Client: My target is a TIGR01244 family protein: MKITKLTPNISVGGQMTEPNLAEAAAAGFRSIINNRPDGEAADQPRSQELAAAAERLGLRYWHIPIVSGQLSEEQVEAFREAMSGAEKPALAFCRSGTRSATLWALAASDRLSPNEILQTVAEAGYDLESLRPQLEAKSGKHSSET

My starting design is a 72-residue minibinder: QQQQEEAEEAIFQMAAIVAYLEQLTPEQQQQANYYFYYYYRRYRRYFTPRQRRIARRFRRRHRRLRRRLRRR

How does it sit?

Consultant: The structures and binding changes here are all computed by a model, and none is measured. Helix 1 makes most of the contacts. Its Glu8 lies against target Arg95, and its Glu9 and Gln13 hydrogen-bond to target Ser96/Thr98 and Ser130, respectively. Binder Phe12 nestles among target Ile66, Leu71, Arg99 and Thr102, while binder Tyr20 meets target Glu73, Leu106 and Gln134. Further along the binder, Leu24 in a loop covers target Pro133, Tyr35 and Tyr39 in helix 2 meet target Ser130, and Phe58 in helix 3 rests on target Gly69.

Client: What does Q31L do?

Consultant: It comes out about level in the prediction. Binder Gln31, in helix 2, only grazes target Pro133 and Glu136. Leucine settles against the proline ring, a reasonable nonpolar pairing that brings no clear gain. The start remains the running best.

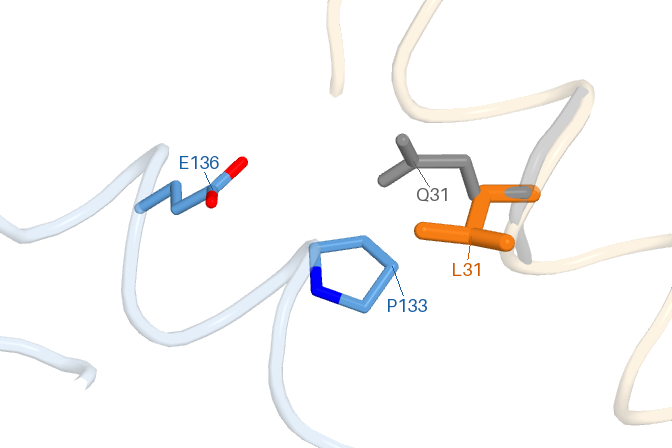
Q31L beside target Pro133 and Glu136, with the old side chain gray, the new one orange and target residues blue. These views use one predicted model apiece and draw its polar contacts as dashes; the discussion ignores those that don't recur across predictions.

Client: And Y20E/F58L?

Consultant: That variant comes out far behind in the prediction, with no reliable placement on the target. Both rings are gone, and glutamate would put a negative charge beside target Glu73, the hydrogen-bond partner of binder Tyr20. Repulsion is plausible, though this variant cannot separate the two edits.

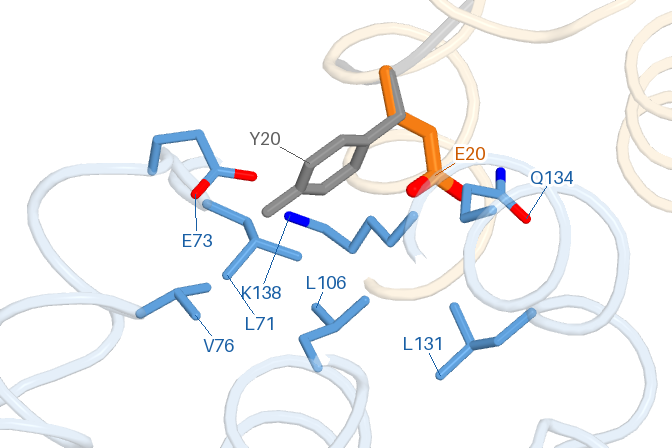
Y20E overlaid on the earlier pose, near target Glu73, Leu106 and Gln134.

Client: What about F12D/Y35T?

Consultant: The prediction puts it behind, and its position is uncertain. Aspartate would bring a charge into the largely nonpolar seat of binder Phe12, while threonine probably cannot match binder Tyr35's reach to target Glu129 and Ser130. Either could cost.

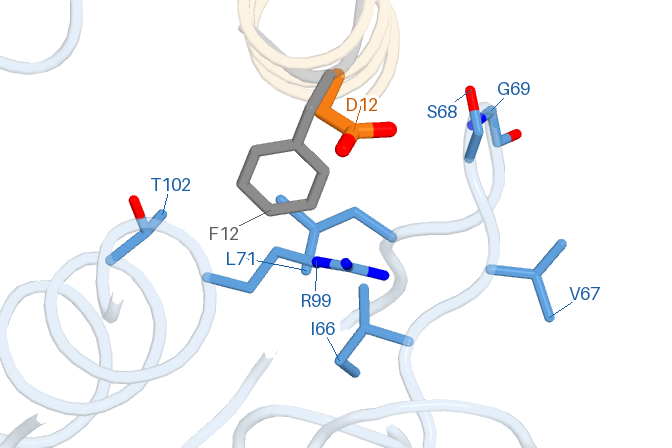
F12D overlaid on the earlier pose, among target Ile66, Leu71, Arg99 and Thr102.

Client: How does I17H/Y39R fare?

Consultant: It falls far behind in the prediction. Binder Ile17, in helix 1, only brushes target Ser130 and Gln134, whereas binder Tyr39 both leans on that serine and hydrogen-bonds to it. A flexible, charged arginine may replace the ring poorly, but there is no dependable pose to check.

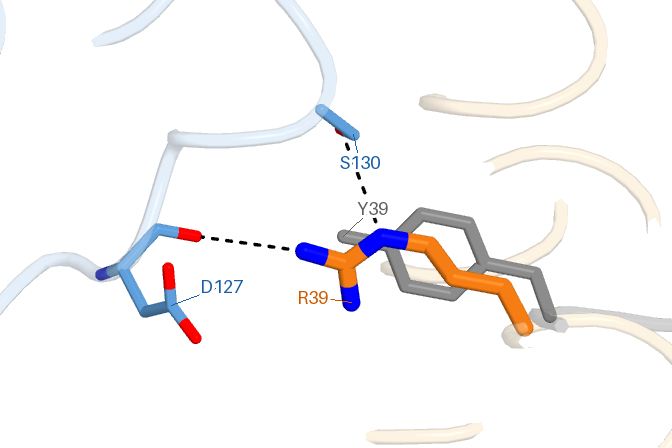
Y39R near target Asp127 and Ser130.

Client: Y20T/Y35N?

Consultant: This also comes out far behind, with no settled arrangement in the prediction. Two binder tyrosines become short polar residues, which probably leaves target Leu106 less covered on one side, and target Glu129 and Ser130 on the other.

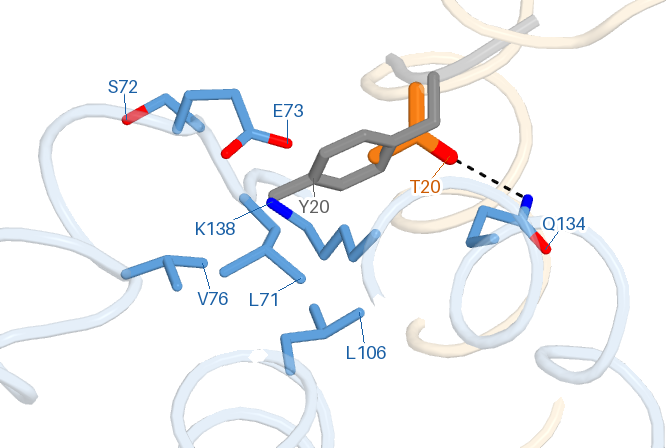
Y20T with target Leu71, Glu73, Leu106 and Gln134.

Client: What happens with F12D/Q28E?

Consultant: It lands far behind in the prediction and cannot be placed reliably. Aspartate again replaces the well-enclosed binder Phe12. Binder Gln28, in helix 2, merely skims target Pro133, Glu136 and Ala137, but a glutamate there might repel Glu136. Both variants carrying F12D lose, which suggests that the ring matters without isolating it.

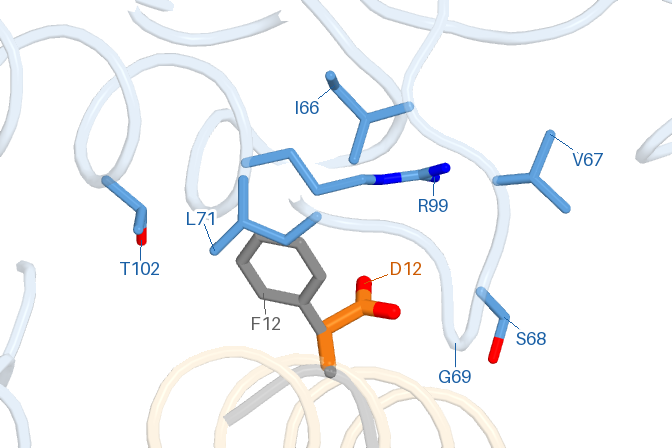
F12D superimposed on the earlier pose, beside target Ile66, Leu71 and Arg99.

Client: And E8Y/Y39H?

Consultant: The prediction leaves it far behind, without a trustworthy pose. Binder position 8 gives up a negative charge next to the positive target Arg95, and histidine at binder position 39 may be too short to keep the bond to target Ser130. Their shares of the loss are unknown.

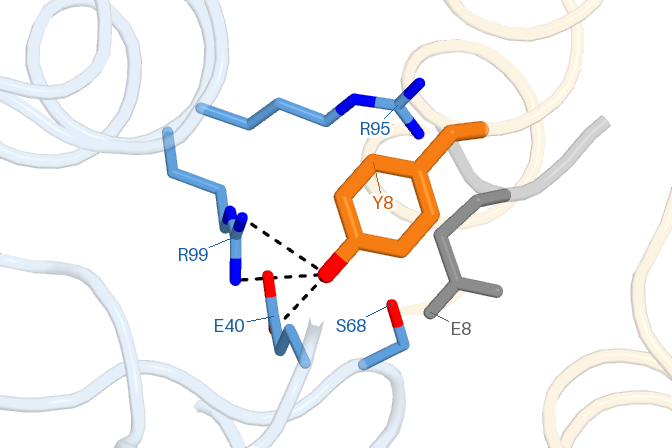
E8Y near target Glu40, Arg95 and Arg99.

Client: What of L24Y/Q28W?

Consultant: It comes out far behind in the prediction. Binder Leu24 fits against target Pro133 and Gln134, with binder Gln28 at the fringe of that patch. Two bulky rings may crowd this stretch of target helix, although the modelled placement is too uncertain to confirm it.

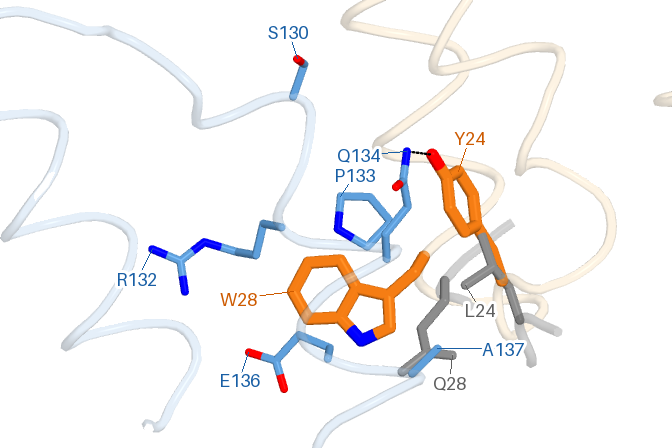
L24Y and Q28W by target Pro133, Gln134, Glu136 and Ala137.

Client: How about F58Y alone?

Consultant: The prediction has it roughly even. Binder Tyr58 keeps the contact with target Gly69, hydrogen-bonds to its backbone and reaches target Ser68. Meanwhile binder Ala15 loses its own contact with that glycine, so the changes may cancel. The edit is not kept.

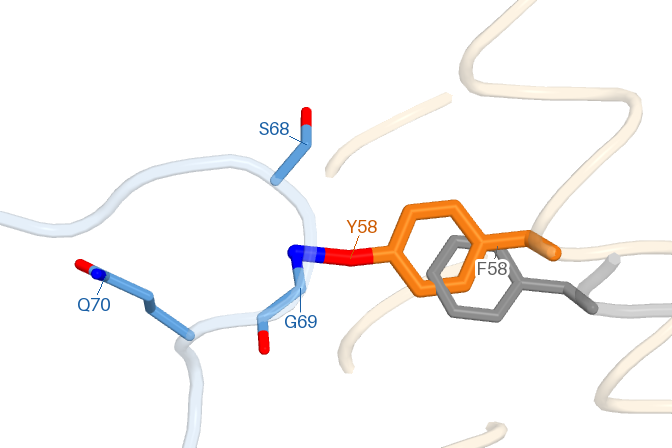
F58Y against target Ser68, Gly69 and Gln70.

Client: And E8D?

Consultant: It comes out about level in the prediction. The shorter binder Asp8 hardly reaches target Arg95, where glutamate lies against it. Keeping the negative charge nearby may be enough. The start is still the running best.

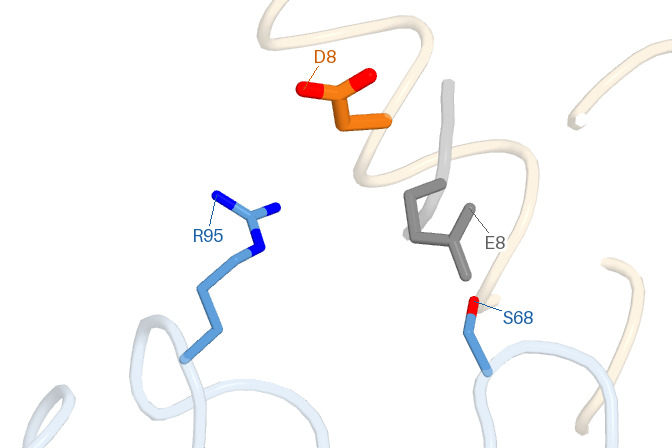
E8D beside target Ser68 and Arg95.

Client: What does Y20F/F58L give?

Consultant: It comes out far ahead in the prediction, and both edits enter the running best. Binder Phe20 gives up the hydrogen bond to target Glu73, yet still touches that residue and target Leu106 and Gln134, and adds target Leu71 and Ser72. Binder Leu58 scarcely meets target Gly69. The ring may seat better without its hydroxyl. F58L also appears in Y20E/F58L, so phenylalanine clearly beats glutamate at position 20, but the leucine's own contribution is unresolved.

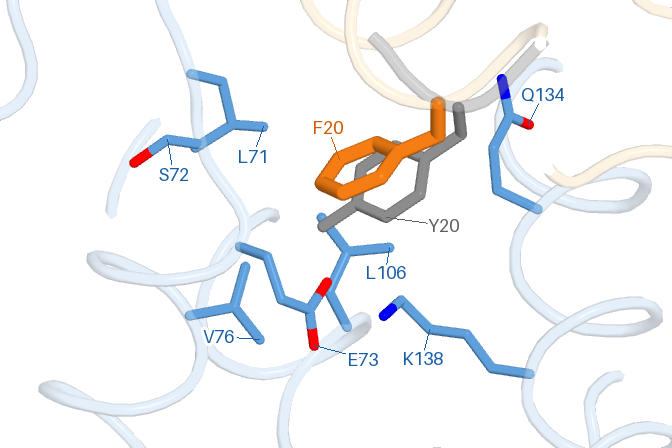
Y20F among target Leu71, Ser72, Glu73, Leu106 and Gln134.

Client: On that design, what about Q23R/A32L?

Consultant: It drops far behind in the prediction, with no reliable pose. Binder Ala32, in helix 2, sits directly against target Pro133, where leucine may not fit. Binder Gln23, in helix 1, lightly touches target Glu73, Ala137 and Lys138, so arginine would face both charges, with unclear effect.

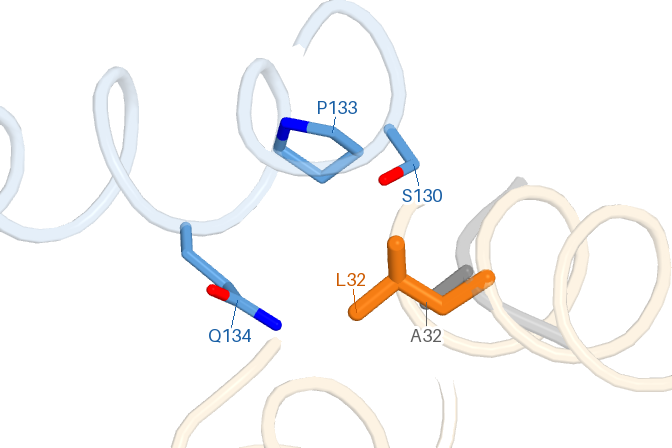
A32L facing target Ser130, Pro133 and Gln134.

Client: And A32F/Y39F?

Consultant: Again the variant comes out far behind in the prediction, and its placement is doubtful. Binder Tyr39, resting on target Ser130, loses only its hydroxyl, while binder Ala32 gains a whole ring against target Pro133. Crowding at position 32 would fit both variants that enlarge it, though neither changes it alone.

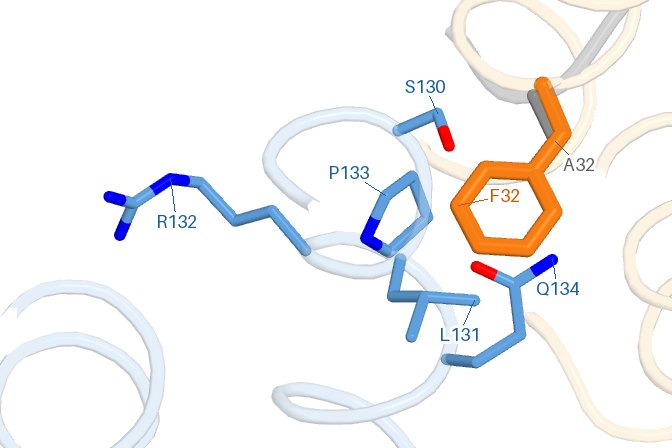
A32F overlaid on the earlier pose, near target Ser130, Pro133 and Gln134.

Client: How does E9D/F20W do?

Consultant: It comes out ahead in the prediction and becomes the running best. Binder Asp9 keeps glutamate's hydrogen bond and contact with target Thr98. Binder Trp20 retains phenylalanine's contacts, extends to target Val76 and hydrogen-bonds to target Glu73. The backbone of binder Ala16 also gains a bond to target Gln134. Tryptophan offers both a broad nonpolar face and an NH donor, which plausibly suits this mixed site, but the credit belongs to the pair.

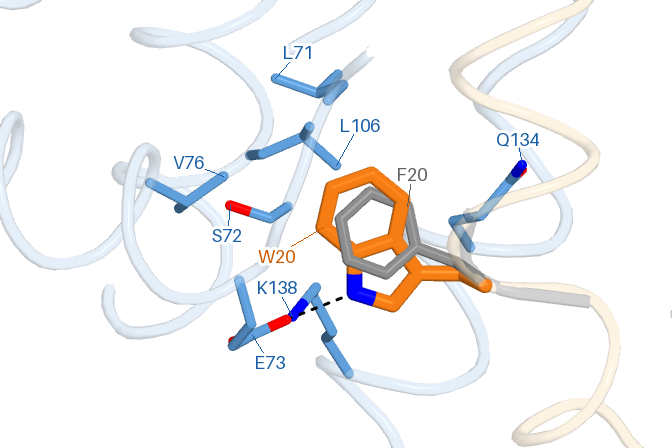
F20W among target Leu71, Glu73, Val76 and Leu106.

Client: What about Q13L?

Consultant: The prediction puts it ahead, so it joins the running best. Binder Gln13 hydrogen-bonds to target Thr102 and Ser130, and leucine trades those bonds for contact with target Leu131. Binder Gln28 now meets target Pro133, and binder Ile54 meets target Ser68, while target Gln134 loses its bond to binder Ala16 and its contact with binder Trp20. A buried polar group must shed water, so nonpolar packing may be the better bargain here.

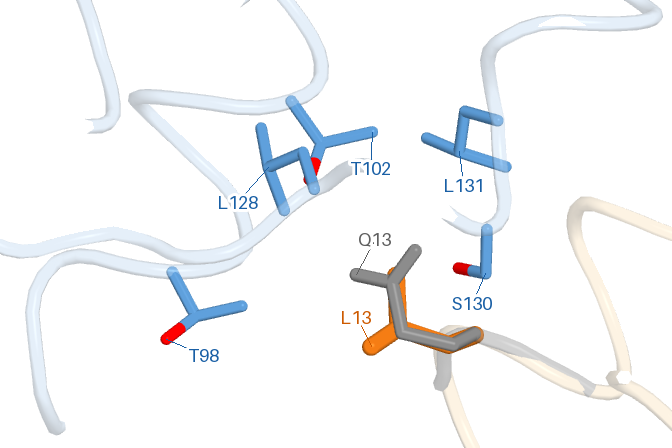
Q13L near target Thr102, Ser130 and Leu131.

Client: And E5D/A16I?

Consultant: It comes out behind in the prediction. In helix 1, binder Asp5 turns a glancing contact with target Arg95 into a salt bridge, and binder Ile16 presses on target Leu71, which alanine hardly reaches. However, binder Glu8 loses its salt bridges to target Arg95 and Arg99. That may outweigh the gains, even though it also escapes the like charge of target Glu40.

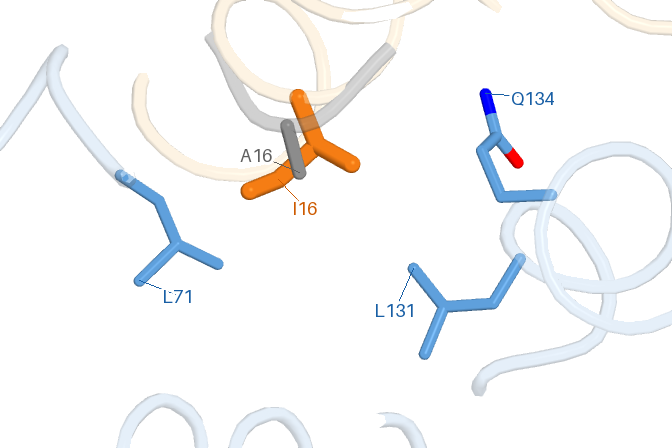
A16I with target Leu71, Leu131 and Gln134.

Client: What does A15S/L24F do?

Consultant: It trails the running best in the prediction. Binder Ser15 hydrogen-bonds to the backbone of target Gly69, where alanine simply rests, and binder Phe24 adds target Ala137 to leucine's contacts. But binder Leu13 shifts from target Leu131 to Leu128, and binder Trp20 loses target Val76 and Leu106 while regaining Gln134. The new contacts seem to come at the expense of more useful nonpolar ones.

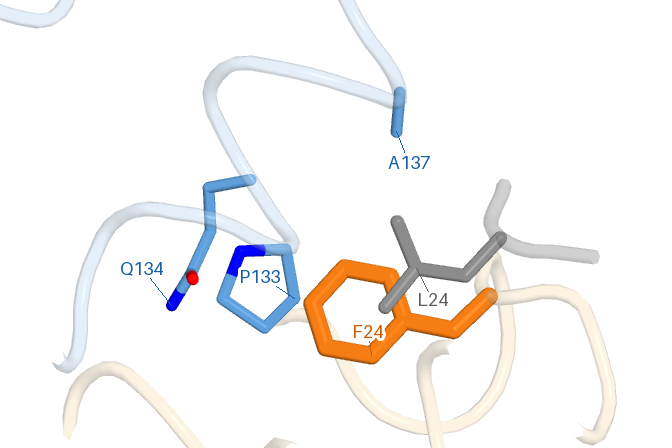
L24F against target Pro133, Gln134 and Ala137.

Client: And D9P/F12Y?

Consultant: That comes out far behind in the prediction, with no dependable pose. Proline cannot make binder Asp9's hydrogen bonds to target Ser96 and Thr98, and it may distort helix 1. Tyrosine adds a hydroxyl to the enclosed site of binder Phe12. Either might be responsible.

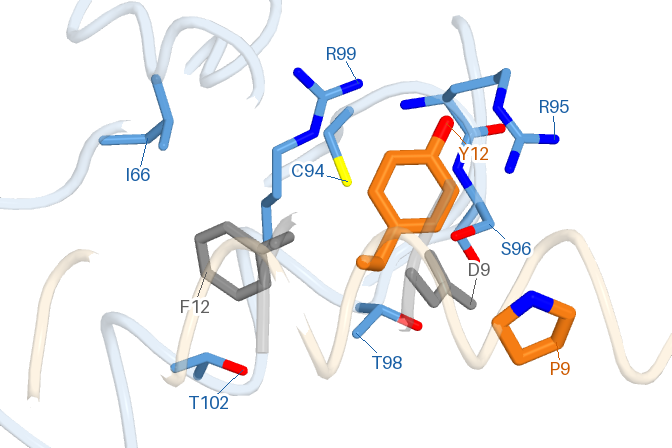
D9P and F12Y overlaid on the earlier pose, near target Ile66, Ser96, Thr98 and Arg99.

Client: Which design is best overall?

Consultant: The one carrying E9D/Q13L/Y20W/F58L. It comes out far ahead of the start in the prediction, with a confidently modelled interface.

Its sequence is: QQQQEEAEDAIFLMAAIVAWLEQLTPEQQQQANYYFYYYYRRYRRYFTPRQRRIARRLRRRHRRLRRRLRRR

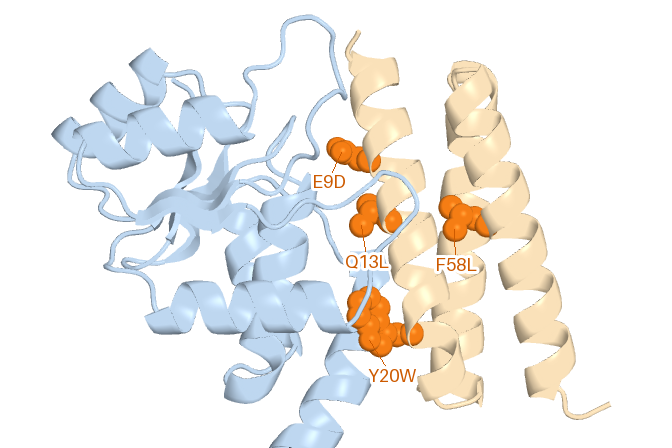
The final complex, with the target pale blue, the binder pale orange and side chains that differ from the start as orange spheres.

Client: So what does this target want from a binder?

Consultant: The predictions favor a nonpolar face on binder helix 1: Phe12 against target Ile66 and Leu71, Leu13 against target Leu131, and a large ring at position 20. Tryptophan fills that role in the best design, reaching target Val76 and Leu106 while bonding to target Glu73. Acidic residues border this face, with binder Glu8 pairing with target Arg95 and Arg99, and binder Asp9 bonding to target Ser96 and Thr98. Binder Tyr35 and Tyr39 cover target Ser130, while binder Leu24 and a small residue at position 32 appear to suit target Pro133. Binder position 58 seems tolerant.

The predictions disfavor variants with acidic or short polar residues in place of the rings at binder positions 12, 20 and 35, added bulk around target Pro133, or proline at binder position 9, although those warnings rest on paired edits. They also argue against adding a contact if it displaces the existing salt bridges or nonpolar packing.